Fitting a minibinder to the Excalibur calcium-binding domain-containing protein

The site on this Agrobacterium vitis protein poses a mixed chemical problem. Its largely helical surface sets methionines, alanines and a phenylalanine among hydroxyl groups and glutamates, so a partner has to cover nonpolar side chains without stranding polar ones.

Target sequence: MALYFTALTMLPLVSCANVPASEHITAANMVETIPTETLWSMLSAASSDFEMRPVEAELVSRGSMVNGTEYVGRRTASSVGTRMFARAPNQPSGLNCSNFASPAAAQRYFLLAGGPTRDVDGLDRDGDGFACEFGNVIRQNSLRFSANSSKRKTHAEVEPSGCYVGPRGGTYTITASGRKNYGGC

Starting 67-residue binder: QKLSKNQKDLLLVLLKTIIAEAGDPGFNYSLEDFKEAAEEVKKKYGIDLSPEEVEEIYEAYKEIQNQ

A model of the two together, with the target as the first chain:
Amino acid sequence: MALYFTALTMLPLVSCANVPASEHITAANMVETIPTETLWSMLSAASSDFEMRPVEAELVSRGSMVNGTEYVGRRTASSVGTRMFARAPNQPSGLNCSNFASPAAAQRYFLLAGGPTRDVDGLDRDGDGFACEFGNVIRQNSLRFSANSSKRKTHAEVEPSGCYVGPRGGTYTITASGRKNYGGC
Amino acid sequence: QKLSKNQKDLLLVLLKTIIAEAGDPGFNYSLEDFKEAAEEVKKKYGIDLSPEEVEEIYEAYKEIQNQ
Repeated sequence: MALYFTALTMLPLVSCANVPASEHITAANMVETIPTETLWSMLSAASSDFEMRPVEAELVSRGSMVNGTEYVGRRTASSVGTRMFARAPNQPSGLNCSNFASPAAAQRYFLLAGGPTRDVDGLDRDGDGFACEFGNVIRQNSLRFSANSSKRKTHAEVEPSGCYVGPRGGTYTITASGRKNYGGC
Repeated sequence: QKLSKNQKDLLLVLLKTIIAEAGDPGFNYSLEDFKEAAEEVKKKYGIDLSPEEVEEIYEAYKEIQNQ
């Protein structure tokens, strides 16, 4: 009766301490080389935050926020604000969030530095795995394309290529007149 | 030379995606399909997987199929 070992496989959960920083670095580097269409397919097939996190950071950095029925944040927005990674209260600061051209740039850097397992610059103080304003980008995009966004889409401007990300992480569409519409994402 | 579970899971997603781009849903992919996908990602993306690593990923695929 060795079946109690299967009960032990109740695994420590999702303990993010089980993923070495080097694996985050490797994943972040790998996705930089992959075409956008393939990244969307990988996002749809992914089964964990580890798999989704680098793909979403890369997609947002390319300005690709939606593909068909899939969108950035569809499964990861629920993790925003949820502490999953231990952070010391007096963690040394390195680069500031203002040092990055965009939230996606901050997130890519964070992953390439070993985040979320490591946070060498203090970019993810609440320990949810999203550096700087990237969590807000994830949440805002998810709200745009959820069922509630579908209801508002009947009033939206044309949105053929999807959302763009501004310098502070705000998302916008381009109207028919060429102006930015920050309410359209 | 041994891939971690996380590495295998991510690479499986990538290689299956590459294979599926040419095939129909639901096909039972072979080791040769995985080897061809590995050559494509090496050629196009610079991701270099050893034959042993490709076999590890294929075995992970087969384990999912046997559920």

All structures and binding effects described here were computed, not measured. Each variant was made from the best binder so far, called the reference, and compared with it.

Variant 1. L10V and I47R changed binder Leu10, which lay against target Ala27, Met30 and Glu51, and binder Ile47, which touched target Met30. Engineered into the reference, the pair loosened predicted binding. No reliable pose emerged. Shortening one side chain and charging the other may have left target Met30 poorly covered.

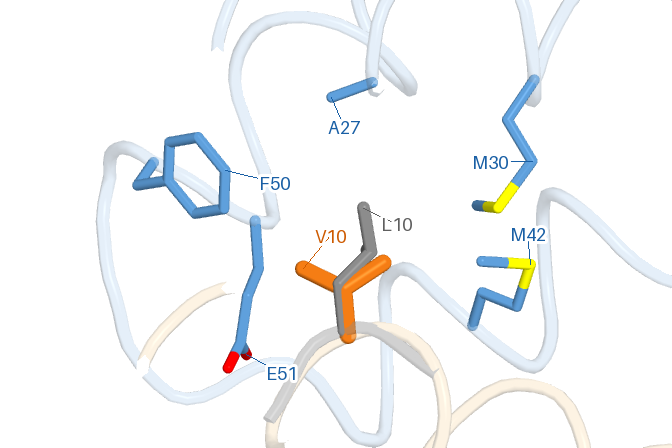
L10V overlaid on the earlier pose near target Ala27, Met30 and Glu51, with the old side chain gray, the new one orange and target residues blue. The close-ups each come from a single predicted structure, whose polar contacts are dashed; the discussion ignores those that don't recur across predictions.

Variant 2. V13F and L14A replaced binder Val13, which touched target Met42 and Ala45, and binder Leu14, which touched target Met30, Ile34 and Met42. Predicted affinity was lower than that of the reference, and the binder's placement was uncertain. The ring may have crowded the interface, or the alanine may have left a gap.

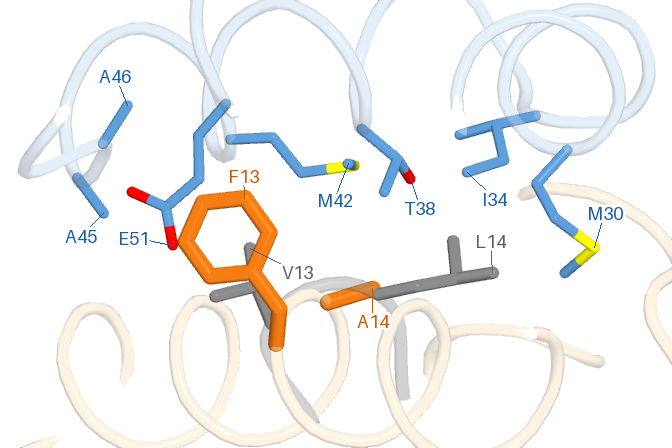
V13F and L14A with target Met30, Ile34, Met42 and Ala45.

Variant 3. Q7E, A22K, S30T and Q65F came together; of the old residues, only binder Gln7 had a steady contact, with target Glu23. Taken as a set, they appeared to disfavor binding in the model. No dependable pose was found. Repulsion between glutamates is conceivable, but any of the four mutations could have been responsible.

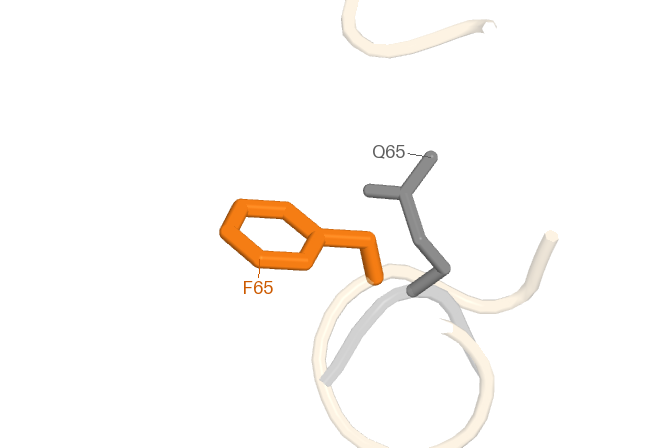
Q65F overlaid on the earlier pose, with no target residue close enough to draw.

Variant 4. K5L, N6A, D9Y and Y45F were combined. Binder Lys5 had no steady partner, Asn6 touched target Val19 and Phe50, binder Asp9 sat near the like charge of target Glu51, and binder Tyr45 touched target Thr33 and Pro35. In this variant, the modelled hold on the target was stronger, and it became the reference. In a shifted pose, binder Leu5 and Ala6 formed backbone hydrogen bonds with target Glu23, and the alanine nestled against target Thr26, Ala27 and Phe50. Binder Leu5 and Tyr9 reached target Leu13, while binder Phe45 met target Pro35 and Thr38. Target Met30 exchanged binder Leu14 and Ile47 for Gln7 and Leu11, and binder Glu21 lost its hydrogen bond to target Thr38. Relieved repulsion and closer packing plausibly helped, though no mutation was tested alone.

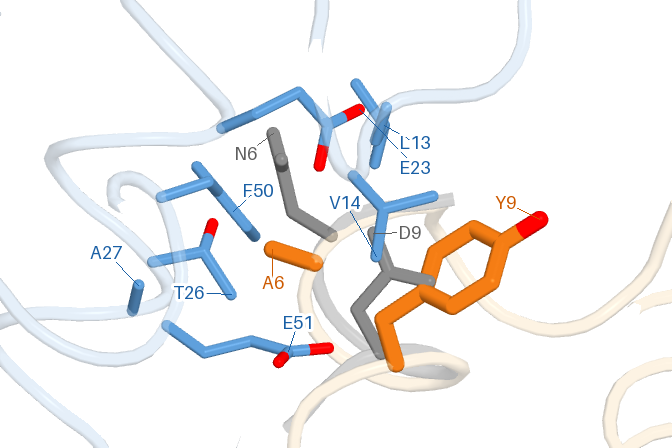
N6A and D9Y, with the old binder overlaid on the new pose, near target Leu13, Glu23, Phe50 and Glu51.

Variant 5. L5N, A6R and Y9W altered binder Leu5 and Ala6, both bonded to target Glu23, and binder Tyr9, which touched target Leu13. The prediction was that they left the binder binding far less tightly. It had no convincing pose. Arginine may have been too large for the alanine's niche, although the other mutations could also have hurt.

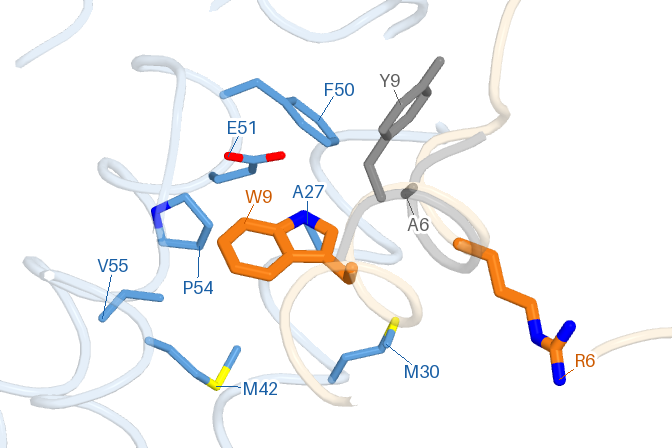
A6R and Y9W overlaid on the earlier pose near target Ala27, Met30, Phe50 and Glu51.

Variant 6. V13W and L14I changed binder Val13, now surrounded by target Met42, Ala45, Ala46 and Glu51, and binder Leu14, which touched target Met42. Computed binding strength was far lower than for the reference, with no trustworthy placement. As in variant 2, a ring at binder position 13 may not have fitted, but both variants also changed its neighbor.

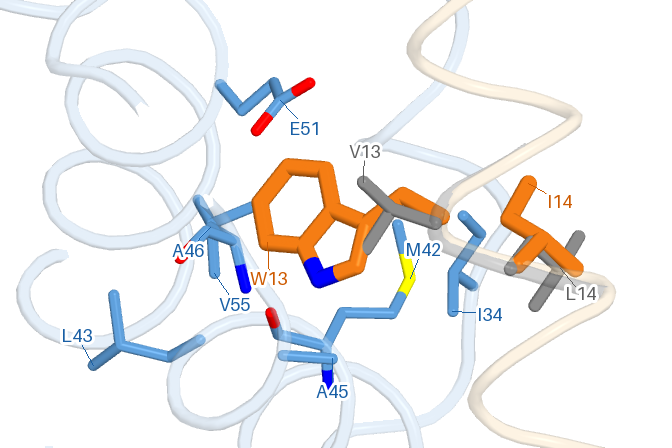
V13W and L14I overlaid on the earlier pose near target Met42, Ala45, Ala46 and Glu51.

Variant 7. Y9L, T17A and E21R replaced binder Tyr9, which touched target Leu13, and binder Thr17 and Glu21, which respectively touched and hydrogen-bonded to target Ser41. Introduced into the reference, they greatly loosened predicted binding. The pose was unresolved. Smaller packing groups and the loss of a hydrogen-bond acceptor are both possible causes.

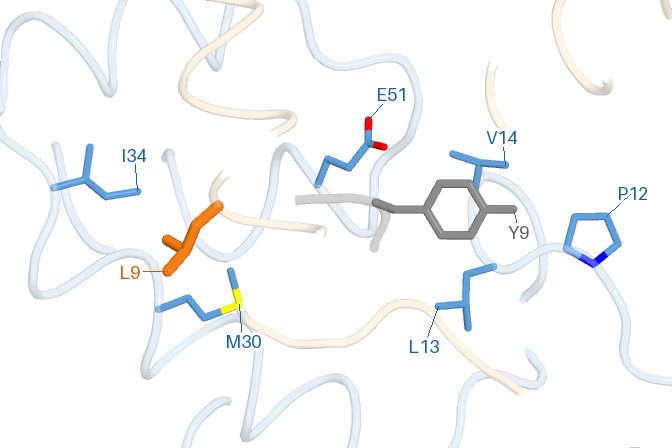
Y9L overlaid on the earlier pose near target Pro12, Leu13 and Val14.

Variant 8. I64K changed binder Ile64, in the third helix, which had no steady target contact. Predicted affinity was lower than that of the reference. Yet the lysine formed a hydrogen bond with target Ser47 and a salt bridge with target Glu51. These contacts do not explain the decline, and they show that an added charge pair need not improve a design.

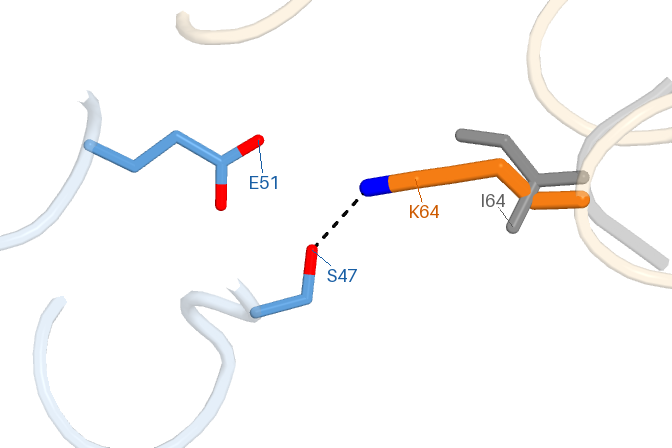
I64K with target Ser47 and Glu51.

Variant 9. T17V changed binder Thr17, which rested against target Ser41. Taken on its own, it appeared to favor binding greatly in the model, and the variant became the reference. The pose shifted, and the valine touched both Ser41 and Met42 of the target. Valine keeps threonine's branched shape but has a methyl in place of the hydroxyl, which probably suited the methionine and avoided the cost of burying a polar group.

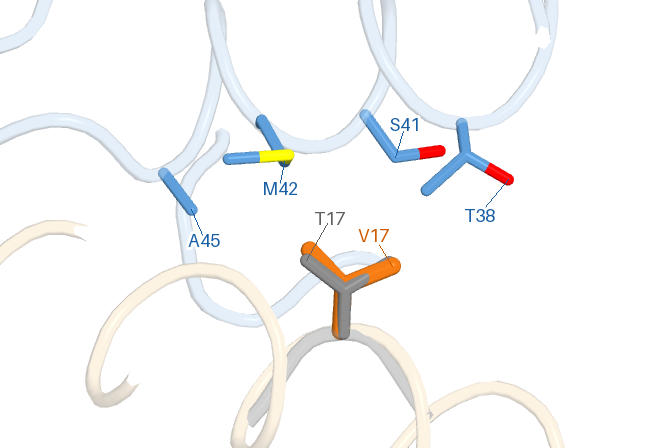
T17V, with the old binder overlaid on the new pose, near target Thr38, Ser41, Met42 and Ala45.

Variant 10. N28E and Q67F changed binder Asn28 and Gln67, loop residues without steady target contacts. In this variant, the predicted hold on the target was far weaker. No reliable pose was obtained, and the earlier contacts offer no explanation.

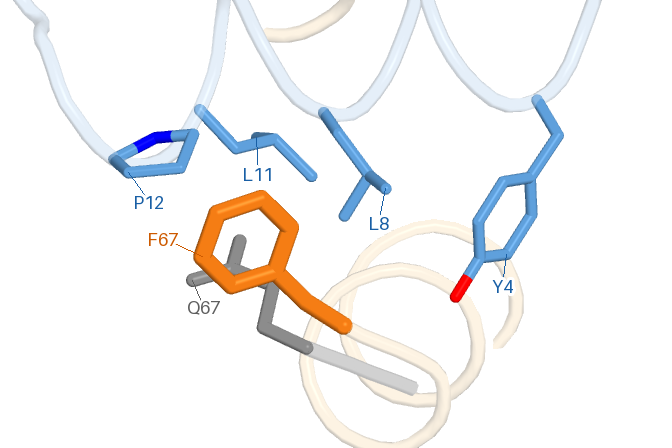
Q67F overlaid on the earlier pose near target Tyr4, Leu8, Leu11 and Pro12.

Variant 11. L11I, K16L, F27Y and I64T were combined. Binder Leu11 touched target Met30, binder Lys16 grazed target Ala45, and the other two had no steady partners. Together they were expected to leave the binder binding far less tightly. The pose moved; binder Ile11 still touched target Met30, while the other new residues made no lasting contact. Such small differences do not account for so large a drop.

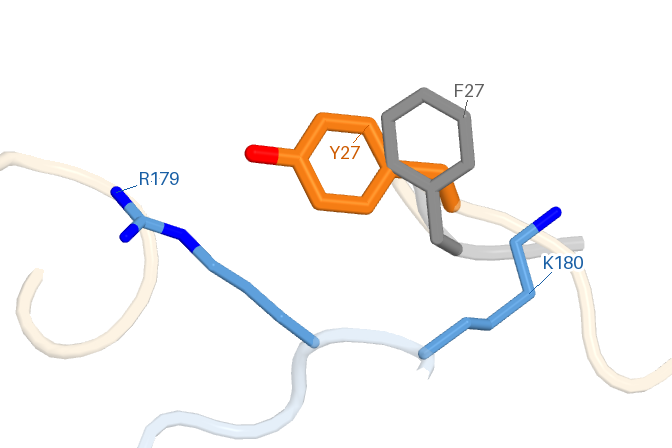
F27Y, with the old binder overlaid on the new pose, near target Arg179 and Lys180.

Variant 12. Q7E, L11G and I64K changed binder Gln7, which brushed target Thr26 and Met30, binder Leu11, which touched target Met30, and binder Ile64, which had no steady partner. Computed binding strength was higher than for the reference, and all three were kept. In an altered pose, binder Glu7 lay against target Met30, while binder Gly11 and Lys64 made no steady contact. Binder Tyr9 gained target Phe50, binder Lys16 hydrogen-bonded to the backbone of target Ala45, and binder Phe45 lost target Pro35. Removing the leucine may have let the helix settle differently. Q7E and I64K had both appeared in poorer variants, so context may have mattered.

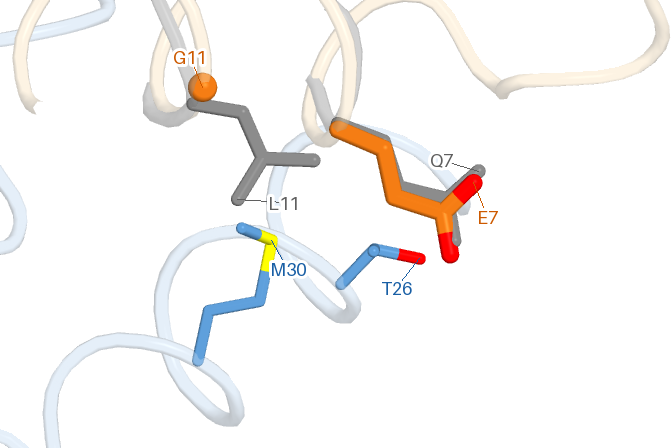
Q7E and L11G with target Thr26 and Met30.

Variant 13. D24P and D33N replaced binder Asp24, in a loop, and Asp33, in the second helix, neither in steady contact with the target. Built into the reference, they tightened predicted binding and were carried forward. The pose shifted, but neither new residue gained a steady contact. A stiffer loop or reduced negative charge might have helped indirectly.

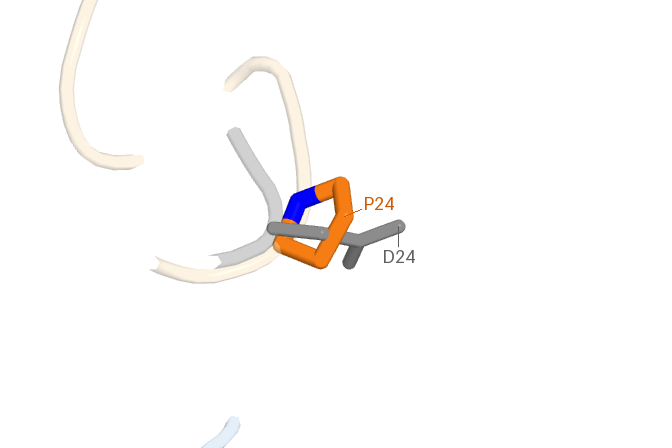
D24P, with the old binder overlaid on the new pose and no target residue close enough to draw.

Variant 14. Y9N, E21M and F45L changed binder Tyr9, now against target Val14 and Phe50, binder Glu21, hydrogen-bonded to target Ser41, and binder Phe45, against target Thr38. Predicted affinity was far lower than that of the reference. Binder Asn9 touched target Phe50 and Glu51, binder Met21 had no steady partner, and binder Leu45 met target Ile34. Binder Ser4 gained a hydrogen bond to target Glu23, but binder Lys16 lost one to target Ser47. Giving up aromatic surface and the bonds to the serines probably outweighed the gains.

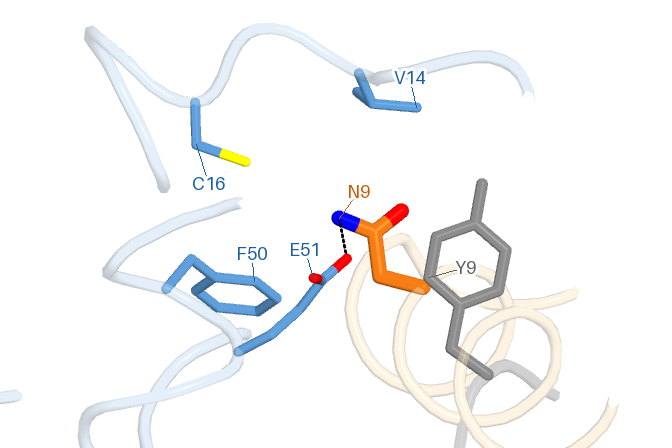
Y9N with target Val14, Cys16, Phe50 and Glu51.

Variant 15. L14V and E21D shortened binder Leu14, which touched target Met42, and binder Glu21, which bonded to target Ser41. Taken together, they strongly disfavored binding in the model, leaving no credible pose. Both kept their chemical class, so lost reach is a plausible cause.

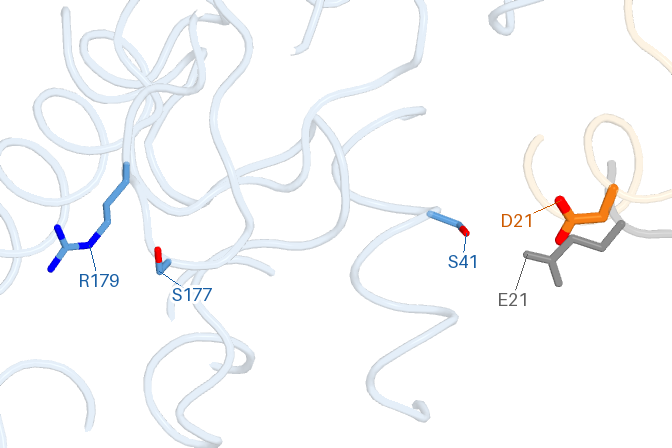
E21D with target Ser41, Ser177 and Arg179.

Variant 16. L10W enlarged binder Leu10, which sat among target Ala27, Met30 and Glu51. In this variant, the modelled hold on the target was far weaker, and no placement was dependable. With variant 1, this suggests a space fitted to leucine, too tight for tryptophan and perhaps underfilled by valine.

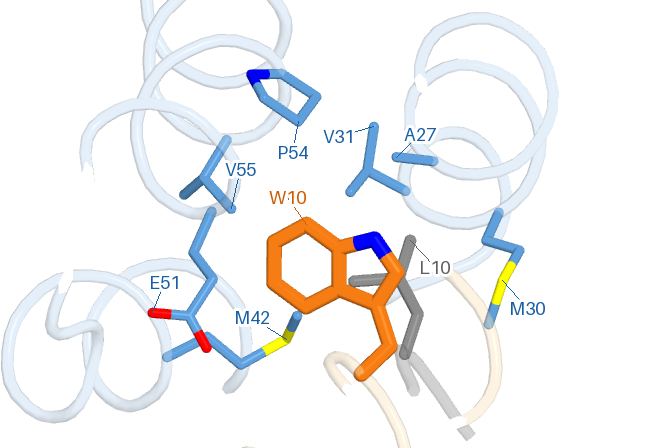
L10W with target Ala27, Met30, Val31, Met42 and Glu51.

Variant 17. K16W replaced binder Lys16, which lay against target Ala45 and hydrogen-bonded to its backbone and to target Ser47. It was predicted to leave the binder binding less tightly. In a displaced pose, the tryptophan only skimmed target Phe5 and Ala45, and binder Val13 lost target Ala46. The rigid ring apparently could not replace a flexible hydrogen-bond donor.

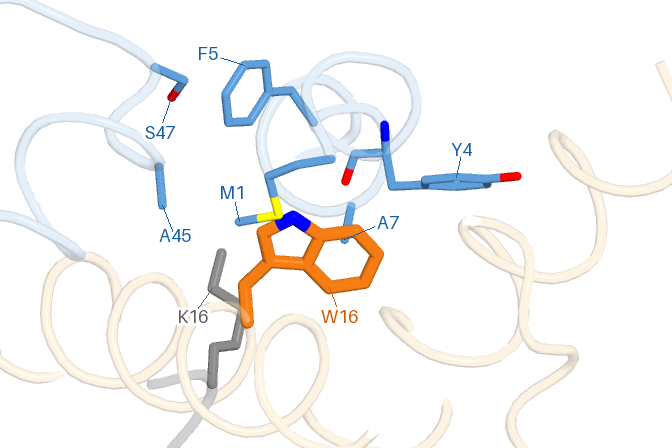
K16W with target Phe5, Ala45 and Ser47.

Variant 18. L10K and L14R changed binder Leu10, among target Ala27, Met30 and Glu51, and binder Leu14, against target Met42. Computed binding strength was far lower than for the reference, with no reliable pose. Burying charges against methionines probably cost more than the nearby target glutamate could repay.

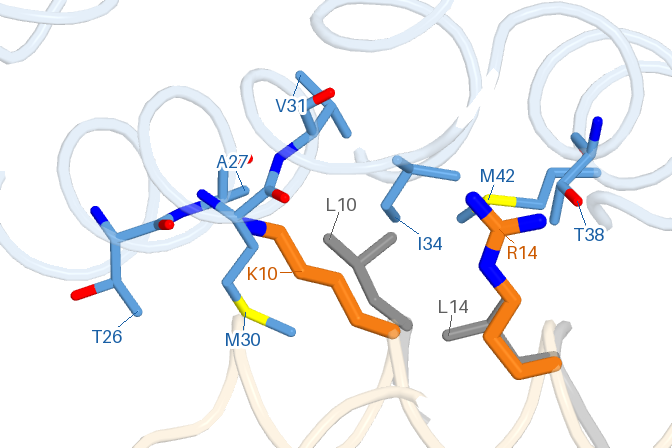
L10K and L14R overlaid on the earlier pose near target Ala27, Met30, Ile34 and Met42.

The best design was variant 13, which carried K5L, N6A, Q7E, D9Y, L11G, T17V, D24P, D33N, Y45F and I64K. It had a confidently modelled interface and far stronger predicted binding than the starting binder.

Final sequence: QKLSLAEKYLGLVLLKVIIAEAGPPGFNYSLENFKEAAEEVKKKFGIDLSPEEVEEIYEAYKEKQNQ

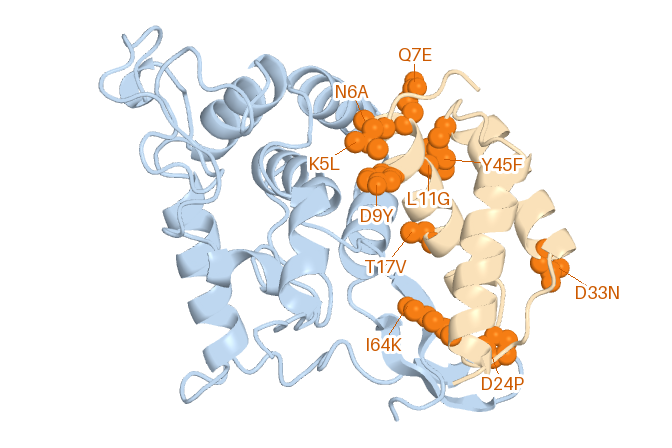
The final complex, with the target pale blue, the binder pale orange and side chains that differ from the start as orange spheres.

For this target, the predictions favor a first helix with a closely fitted nonpolar face. Binder Leu10 covers target Ala27 and Met30, while binder Val13, Leu14 and Val17 gather around target Met42. Single mutations best support leucine at binder position 10, valine over threonine at 17, and lysine at 16 to bond with the target's Ala45 backbone and Ser47.

Combined mutations suggest, less firmly, leucine at binder position 5 and a small residue at 6 beside target Glu23, tyrosine at 9 against target Val14 and Phe50, and a full-length glutamate at 21 to reach target Ser41. Binder Phe45 and Ile47 add nonpolar contact with target Thr38 and Met30. The predictions argue against large rings at binder positions 10 and 13, charges or shorter side chains at 10 and 14, and trusting a new salt bridge to improve binding by itself.